Fitting a nanobody to the helices and loop of an LprI-like protein

A binding site made partly of helices and partly of loop poses two chemical problems at once. Helices use most of their backbone hydrogen bonds internally and must be recognized largely through their side chains, whereas a loop can leave backbone groups open to a partner. The target here, a lysozyme inhibitor LprI-like N-terminal domain-containing protein from Enterobacteriaceae, offered both kinds of surface, with aromatic, aliphatic and charged residues intermingled.

The target sequence was: MKAYFLALPLLLSSAAAWSMSCDNPRSPYDTTYCAALEMVQGDRDLNQQYKNTMSVLSPAQKQIVKNAQISWLKVRDHECAEGSTLLLGCANEKMAARIALLKSIERECRNAGCDNANLSRIE

The starting nanobody was: QVQLVESGGGLVQAGGSLRLSCAASGRTFSIVAMGWFRQAPGKERDIVAAISISDGSTYYADSVKGRFTISRDNAKNTVYLQMNSLKPEDTAVYYCNAFLLNPNGEPLLGSWGQGTQVTVSS

A model of the two together, with the target as the first chain:
């Protein structure tokens, strides 16, 4: 009687190498790294939206939004301070809100007209 | 409190290279990642690159991708920015910073140093 040779597939049980996934953070270190990545992406998105909003403004209106952006950065850094450091959760929320406000300004200036009171807003 | 010291800036012709260094010192929270930022006169501070300390994952701004390389040494808390094929638009003060985990598990961005000037002449 011939013995059956079962070719058993070699199951490599990888001990799950911890890989950074911001869809599913698994530790406070993962959460911190993901907050850093969010800040990186938020900073890029903010700069891009600022450029987009500026592109639809007159030179005088550009100065108003530039001054508002400078003021907003100071308020963010002050309100999100923990000693000499910055709370990333606080900063990321403020950047998301600022991006949304700049998008709203761009839409209004394209379609309905630029109200200088709206251009100077930081919240 | 972490202190960050940038070095390696200077004047270089377009197409040239520079290597920036950032040393983190002091006693404070756990460093999770480090990044390079730059600010040109009259412009906002922009992120350039970042590296995870835990797994070495890297991120680059589109404007520098393929030209700049962020790295860290084995001694930890020191990062480098190798800048190749430099362009006049790369002219800025370059800053490094750290992303930190405080004892409450909250993510922080470190404080800014003095920066290092990079000037790329045409």
């Amino acid at each position: 009687m011939k013995a059956y040779f079962l070719a058993l597939p070699l199951l490599l049980s990888s001990a799950a190498a911890w890989s950074m996934s911001c869809d599913n953070p698994r530790s406070p270190y993962d959460t911190t790294y993901c907050a850093a990545l969010e800040m990186v992406q938020g900073d890029r998105d903010l700069n891009q939206q600022y450029k987009n909003t500026m592109s639809v403004l007159s030179p005088a209106q550009k100065q108003i939004v530039k001054n508002a952006q400078i003021s907003w950065l100071k308020v963010r850094d002050h309100e999100c301070a923990e000693g000499s450091t910055l709370l990333l959760g606080c900063a990321n929320e403020k950047m998301a809100a600022r991006i949304a406000l700049l998008k709203s300004i761009e839409r209004e200036c394209r379609n309905a007209g630029c109200d200088n009171a709206n251009l100077s807003r930081i919240e | 409190q972490v202190q960050l010291v940038e070095s390696g800036g200077g004047l270089v012709q377009a197409g040239g290279s520079l290597r920036l260094s950032c040393a983190a010192s002091g006693r404070t929270f756990s460093i999770v990642a480090m990044g390079w930022f730059r600010q040109a006169p009259g412009k906002e501070r922009d992120i350039v690159a970042a590296i995870s300390i835990s797994d070495g994952s890297t991120y680059y701004a589109d404007s520098v991708k393929g030209r700049f390389t962020i790295s860290r040494d084995n001694a930890k808390n020191t990062v480098y920015l190798q800048m190749n094929s430099l362009k006049p638009e790369d002219t800025a003060v370059y800053y490094c910073n750290a992303f930190l985990l405080n004892p409450n598990g909250e993510p922080l961005l470190g404080s800014w140093g003095q920066g290092t000037q990079v000037t790329v002449s045409s």

All structures and effects on binding described here were computed by a predictive model, and none was measured at the bench. Residues were numbered sequentially along each chain, without an antibody numbering scheme. Each mutant was built from, and compared with, the best design up to that point, called the reference.

Proline in place of Leu109, in the nanobody's CDR3, was predicted to diminish binding severely. The leucine had rested against target Met39, Leu86 and Leu88, and its backbone had formed a hydrogen bond with that of target Leu86. The mutant could not be placed reliably on the target. Proline lacks both leucine's reach and an amide hydrogen, so either packing or backbone pairing may have suffered.

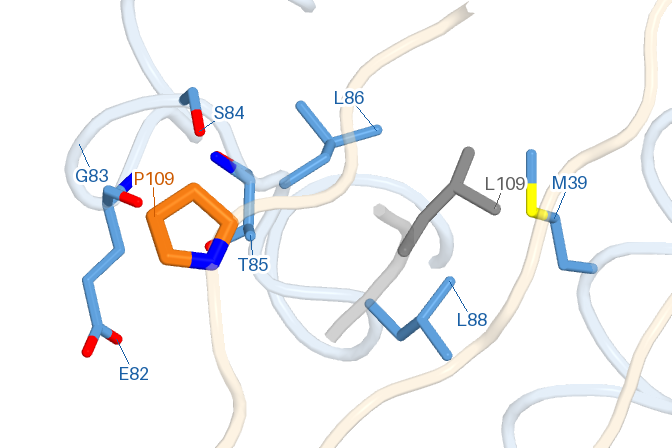
Proline (orange) in place of Leu109 (gray), with the mutant laid onto the earlier pose beside target Met39, Leu86, Leu88 and neighboring residues (blue). Only one of the repeated predictions is pictured each time, with dashes for its possible hydrogen bonds; the text counts only contacts that most of the models share.

With leucine in place of Val32, in CDR1, the nanobody was expected to be a weaker binder. Valine had touched target Tyr29, Thr32 and Tyr33. Leucine gave up the contact with Tyr33, and nearby nanobody Ser30 lost its hydrogen bond and packing with target Tyr29. The longer side chain probably fitted less well against this helical surface.

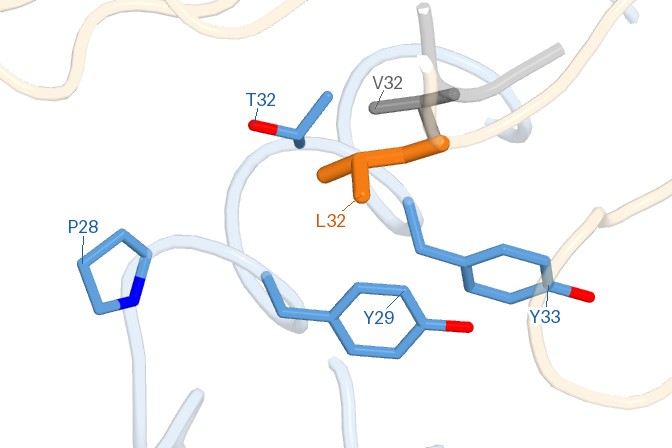
Leucine in place of Val32, with target Pro28, Tyr29, Thr32 and Tyr33.

Arginine in place of both Asn102 and Leu109, in CDR3, was predicted to diminish binding greatly. Asn102 had only grazed target Glu82, and no dependable complex emerged to show whether an arginine could pair with that carboxylate. Putting a charge among the nonpolar neighbors of Leu109 was a plausible cause, although the two replacements were not separated.

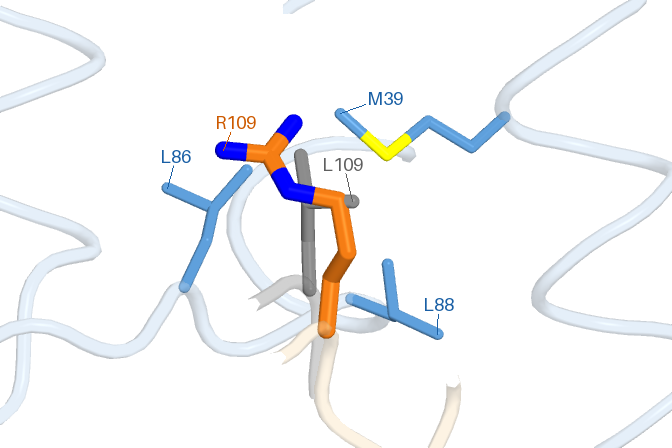
Arginine in place of Leu109, with target Met39, Leu86 and Leu88.

A weaker binder was also expected from valine in place of Phe99, in CDR3. The ring had lain against target Ala36 and Leu88, and valine kept both partners while adding target Thr32. However, the nanobody shifted, and its Ser30 parted from target Tyr29. Moving to accommodate the smaller side chain may have cost more than it returned, even though nanobody Asp46 moved away from the like charge of target Asp43.

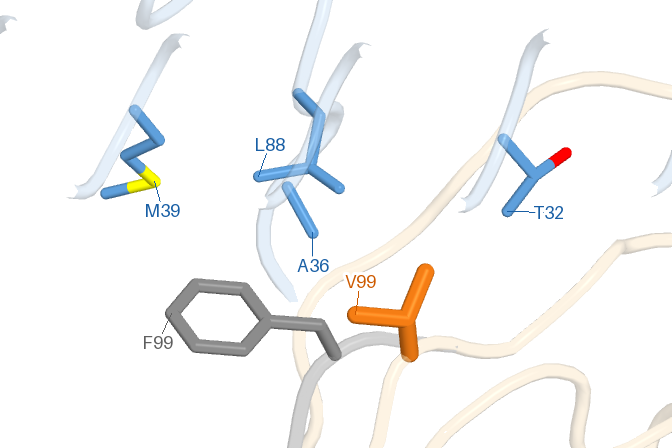
Valine in place of Phe99, with target Thr32, Ala36, Met39 and Leu88.

Threonine in place of Leu109 gave a mutant expected to be a far weaker binder. Its position on the target was too uncertain for new contacts to be read. Threonine is shorter than leucine, branches at the β-carbon and carries a hydroxyl, any of which might suit target Met39, Leu86 and Leu88 poorly. The starting design remained the reference.

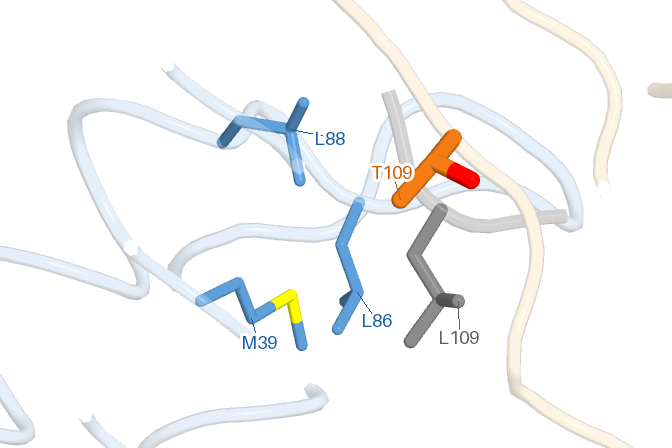
Threonine in place of Leu109, with target Met39, Leu86 and Leu88.

Threonine in place of Ser111, in CDR3, was predicted to boost binding. Serine had simply touched target Ser84, whereas threonine also made hydrogen bonds to that loop residue, including to its backbone. The added methyl group may have held the hydroxyl in a useful orientation. Elsewhere, nanobody Ser54 met target Tyr29 as nanobody Ser30 released it, and nanobody Pro107 reached target Thr31. This mutant became the reference.

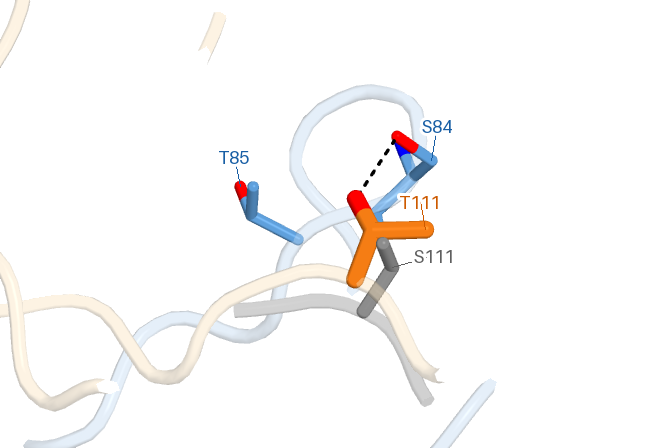
Threonine in place of Ser111, with target Ser84 and Thr85.

Combining leucine in place of Phe99 with isoleucine in place of Pro107 was predicted to diminish binding sharply. In the reference, Phe99 had contacted target Ala36, Met39 and Leu88. Pro107, also in CDR3, had nestled against target Thr31, Thr32, Ala35 and Leu88 while pairing with the backbone of Leu88. The mutant yielded no trustworthy binding arrangement. Losing the proline ring might have loosened CDR3, but the effect could not be assigned to either replacement alone.

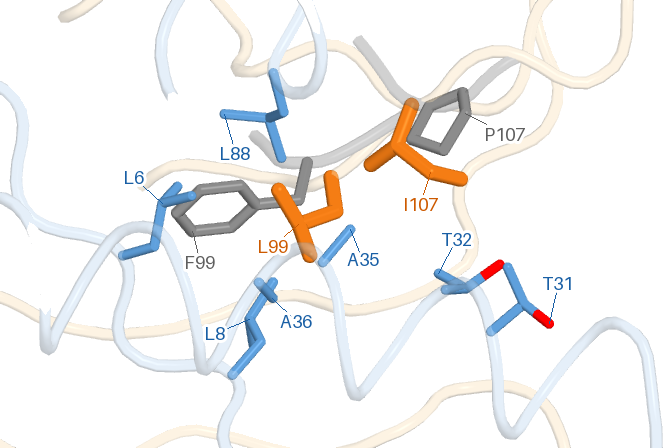
Isoleucine in place of Pro107 and leucine in place of Phe99, with target residues including Thr31, Thr32, Ala35, Ala36 and Leu88.

Phenylalanine in place of Tyr59, in CDR2, left predicted binding essentially unchanged. The ring stayed against target Val40 and also met target Arg44, while nanobody Ser57 gained a contact with target Trp18. The hydroxyl appeared dispensable in this pose, but the added contacts brought no clear benefit, and tyrosine was retained.

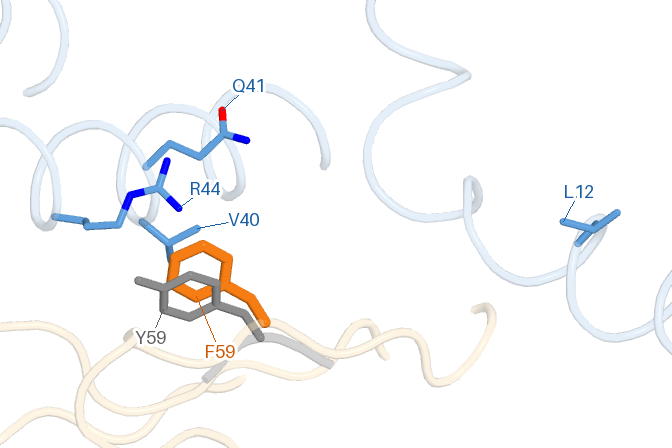
Phenylalanine in place of Tyr59, with target Leu12, Val40, Gln41 and Arg44.

The mutant with isoleucine in place of Leu109 was expected to be a much weaker binder. Isoleucine preserved the packing with target Met39, Leu86 and Leu88, along with the backbone hydrogen bond, so the local contacts did not explain the loss. The nanobody did shift, gaining some contacts elsewhere while its framework Ile47 lost packing and a backbone hydrogen bond with target Asp43. Moving the branch point closer to the backbone may have changed how the whole domain sat.

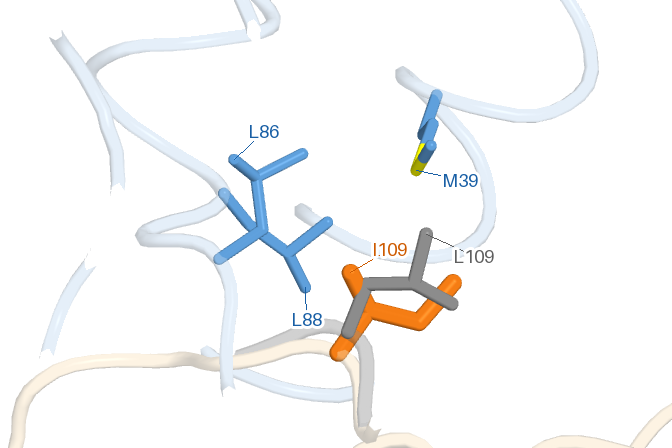
Isoleucine in place of Leu109, with target Met39, Leu86 and Leu88.

Valine in place of Leu109 was likewise predicted to diminish binding greatly. It too kept leucine's partners, and nanobody Ile47 again parted from target Asp43. New hydrogen bonds from nanobody Asn102 to target Glu82 and from nanobody Thr111 to target Ser84 did not compensate. Taken together, the replacements at position 109 suggested that nonpolar character was insufficient and that leucine's particular length and shape mattered.

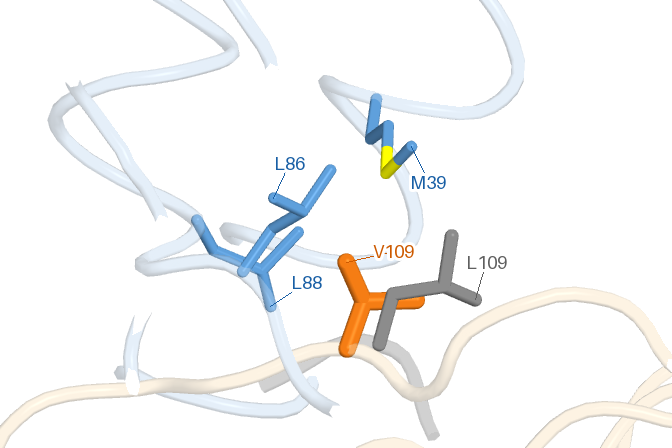
Valine in place of Leu109, with target Met39, Leu86 and Leu88.

With glycine in place of Ala33, in CDR1, the nanobody was expected to be a stronger binder. Alanine had made no lasting contact in the reference, and glycine only brushed target Tyr29, but the pose changed. In the nanobody framework, Phe37 met target Val40, and Glu44 lay against target Arg44 and hydrogen-bonded to target Asn47. Nanobody Asp46 lost its own bond to Asn47 but escaped the like charge of target Asp43, while nanobody Val32 left target Tyr33. The benefit therefore seemed indirect, perhaps because removing a methyl group let the domain settle differently. Gly33 joined Thr111 in the reference.

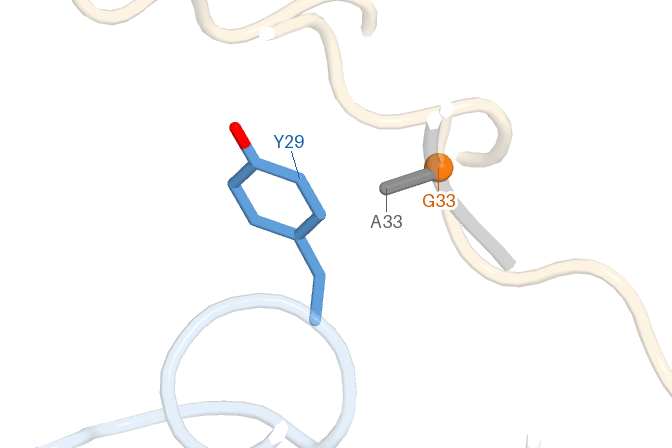
Glycine in place of Ala33, with the old binder laid onto the new pose beside target Tyr29.

Glutamate in place of Leu101, in CDR3, was predicted to make little difference to binding. Both side chains touched target Pro28, and the backbone of nanobody Leu100 gained a hydrogen bond to target Thr32. Tolerance of a charge suggested a partly exposed position that depended little on leucine. The replacement was not carried forward.

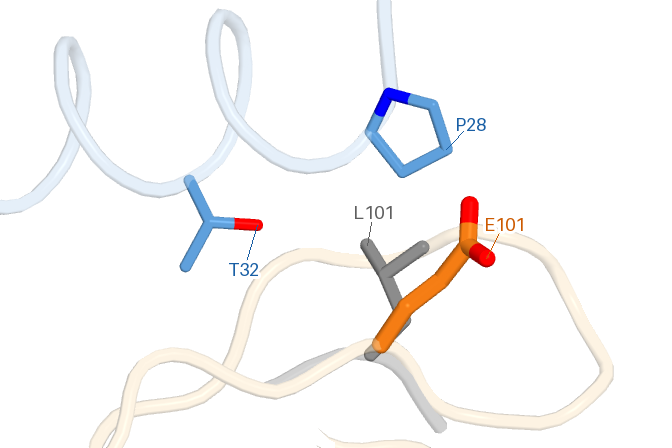
Glutamate in place of Leu101, with target Pro28 and Thr32.

Leucine in place of Ala50, in CDR2, together with asparagine in place of Gly110, in CDR3, was expected to give a far weaker binder. Leucine kept alanine's contact with target Tyr33 and reached target Leu37, while asparagine, like glycine, only skimmed the target loop. The nanobody moved, making other contacts but losing those of its Phe37 and Glu44 with target Val40, Arg44 and Asn47. Added bulk at position 50 or lost flexibility at position 110 could each have disturbed the fit.

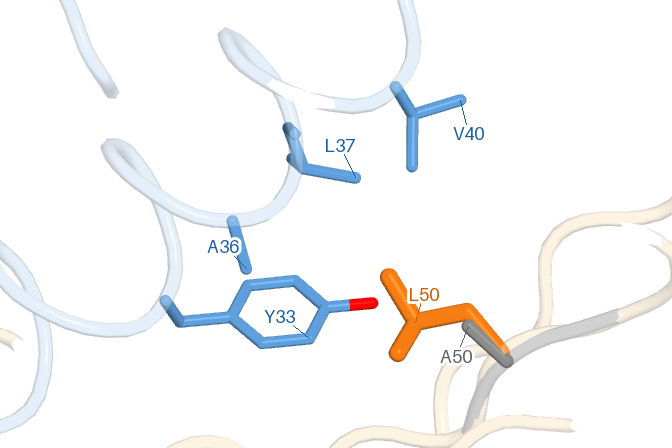
Leucine in place of Ala50, with the old binder laid onto the new pose beside target Tyr33, Ala36, Leu37 and Val40.

Leucine in place of Phe99, paired with threonine in place of Leu101, was predicted to boost binding. Phe99 had by then come to lie against target Tyr29, Thr32, Tyr33 and Ala36, and leucine kept all but Ala36. Threonine only lightly touched target Pro28 and Thr32. Meanwhile, nanobody Ala50 gained packing and a backbone hydrogen bond with target Tyr29, suggesting that smaller CDR3 side chains let CDR2 approach more closely. Neither replacement could be credited alone, and both entered the reference.

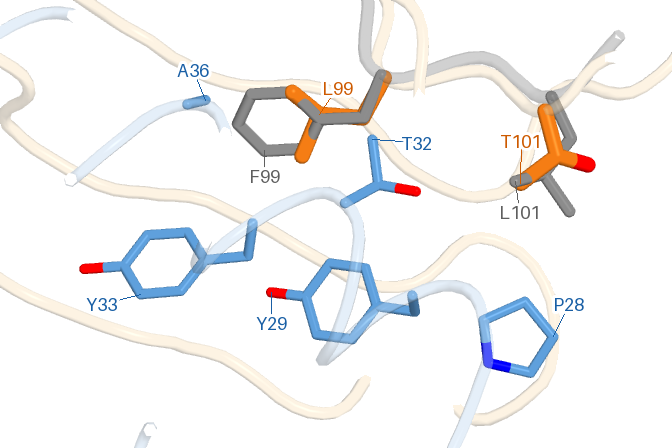
Leucine in place of Phe99 and threonine in place of Leu101, with target Pro28, Tyr29, Thr32, Tyr33 and Ala36.

In this new background, phenylalanine in place of Tyr59 was expected to leave binding about the same. The tyrosine now lay against target Tyr29 and Tyr33 and hydrogen-bonded to target Asp30. Phenylalanine kept only Tyr33, and the bond from nanobody Ala50 to target Tyr29 also disappeared. These losses did not account for the neutral outcome, though exposed hydrogen bonds often contribute little because water can replace them. The reference kept its tyrosine.

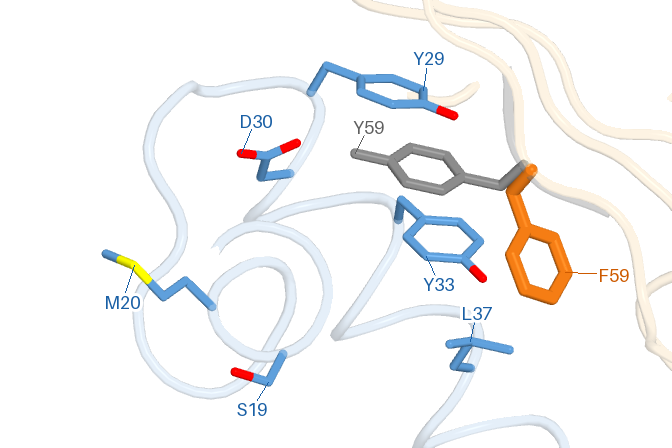
Phenylalanine in place of Tyr59, with target residues including Tyr29, Asp30, Tyr33 and Leu37.

Arginine in place of Pro107 was predicted to diminish binding. It formed a salt bridge with target Glu38 and preserved both packing and backbone pairing with target Leu88, but gave up proline's contacts with target Thr32 and Ala35. As the pose shifted, nanobody Val32 also lost target Pro28, Tyr29 and Thr32. The ion pair and the contacts gained elsewhere apparently did not repay this lost packing, and proline was kept.

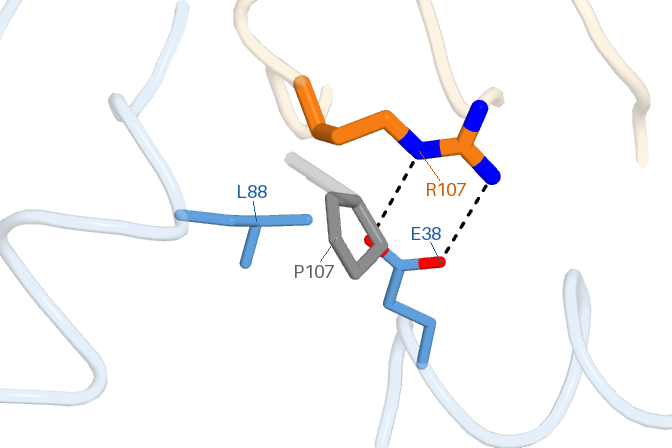
Arginine in place of Pro107, with the old binder laid onto the new pose beside target Glu38 and Leu88.

The best design overall carried Gly33, Leu99, Thr101 and Thr111. Its interface was modelled with confidence, and it was expected to be a far stronger binder than the starting nanobody.

Its sequence was: QVQLVESGGGLVQAGGSLRLSCAASGRTFSIVGMGWFRQAPGKERDIVAAISISDGSTYYADSVKGRFTISRDNAKNTVYLQMNSLKPEDTAVYYCNALLTNPNGEPLLGTWGQGTQVTVSS

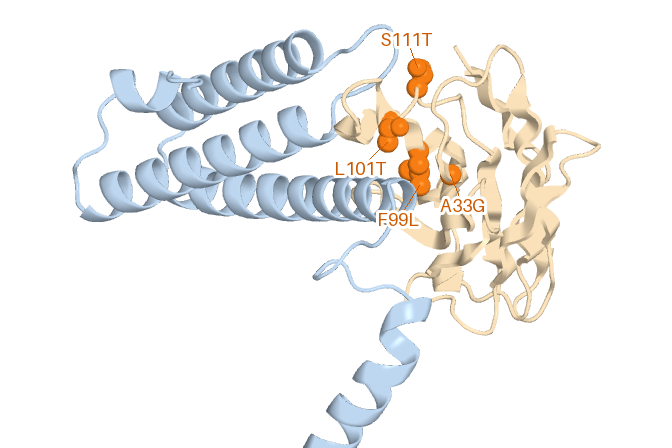
The whole final complex, with the target in pale blue, the nanobody in pale orange and side chains that differ from the start as orange spheres.

Against this target, the predictions favored a CDR3 that paired with the loop backbone while packing against the adjacent helix. Nanobody Leu109 did both, bonding to target Leu86 and touching target Met39 and Leu88, and nanobody Pro107 similarly linked target Leu88 with Thr32 and Ala35. Threonine was preferred to serine at nanobody position 111, where it hydrogen-bonded to target Ser84. Around target Tyr29, Thr32 and Tyr33, the favored nanobody residues were compact: Val32, Gly33, Ala50, and Leu99 in combination with Thr101. Framework Phe37, Glu44 and Asp46 extended the modelled interface to target Val40, Arg44 and Asn47, while position 101 tolerated a charge and the ring at position 59 did not need its hydroxyl.

The predictions argued against every replacement tried at nanobody Leu109, even isoleucine, and against leucine at 32, arginine at 107, valine at 99 in the starting background, and enlarging positions 50 and 110 together. They favored side chains that suited the fit of the whole nanobody, since a new salt bridge or hydrogen bond did not by itself ensure stronger predicted binding.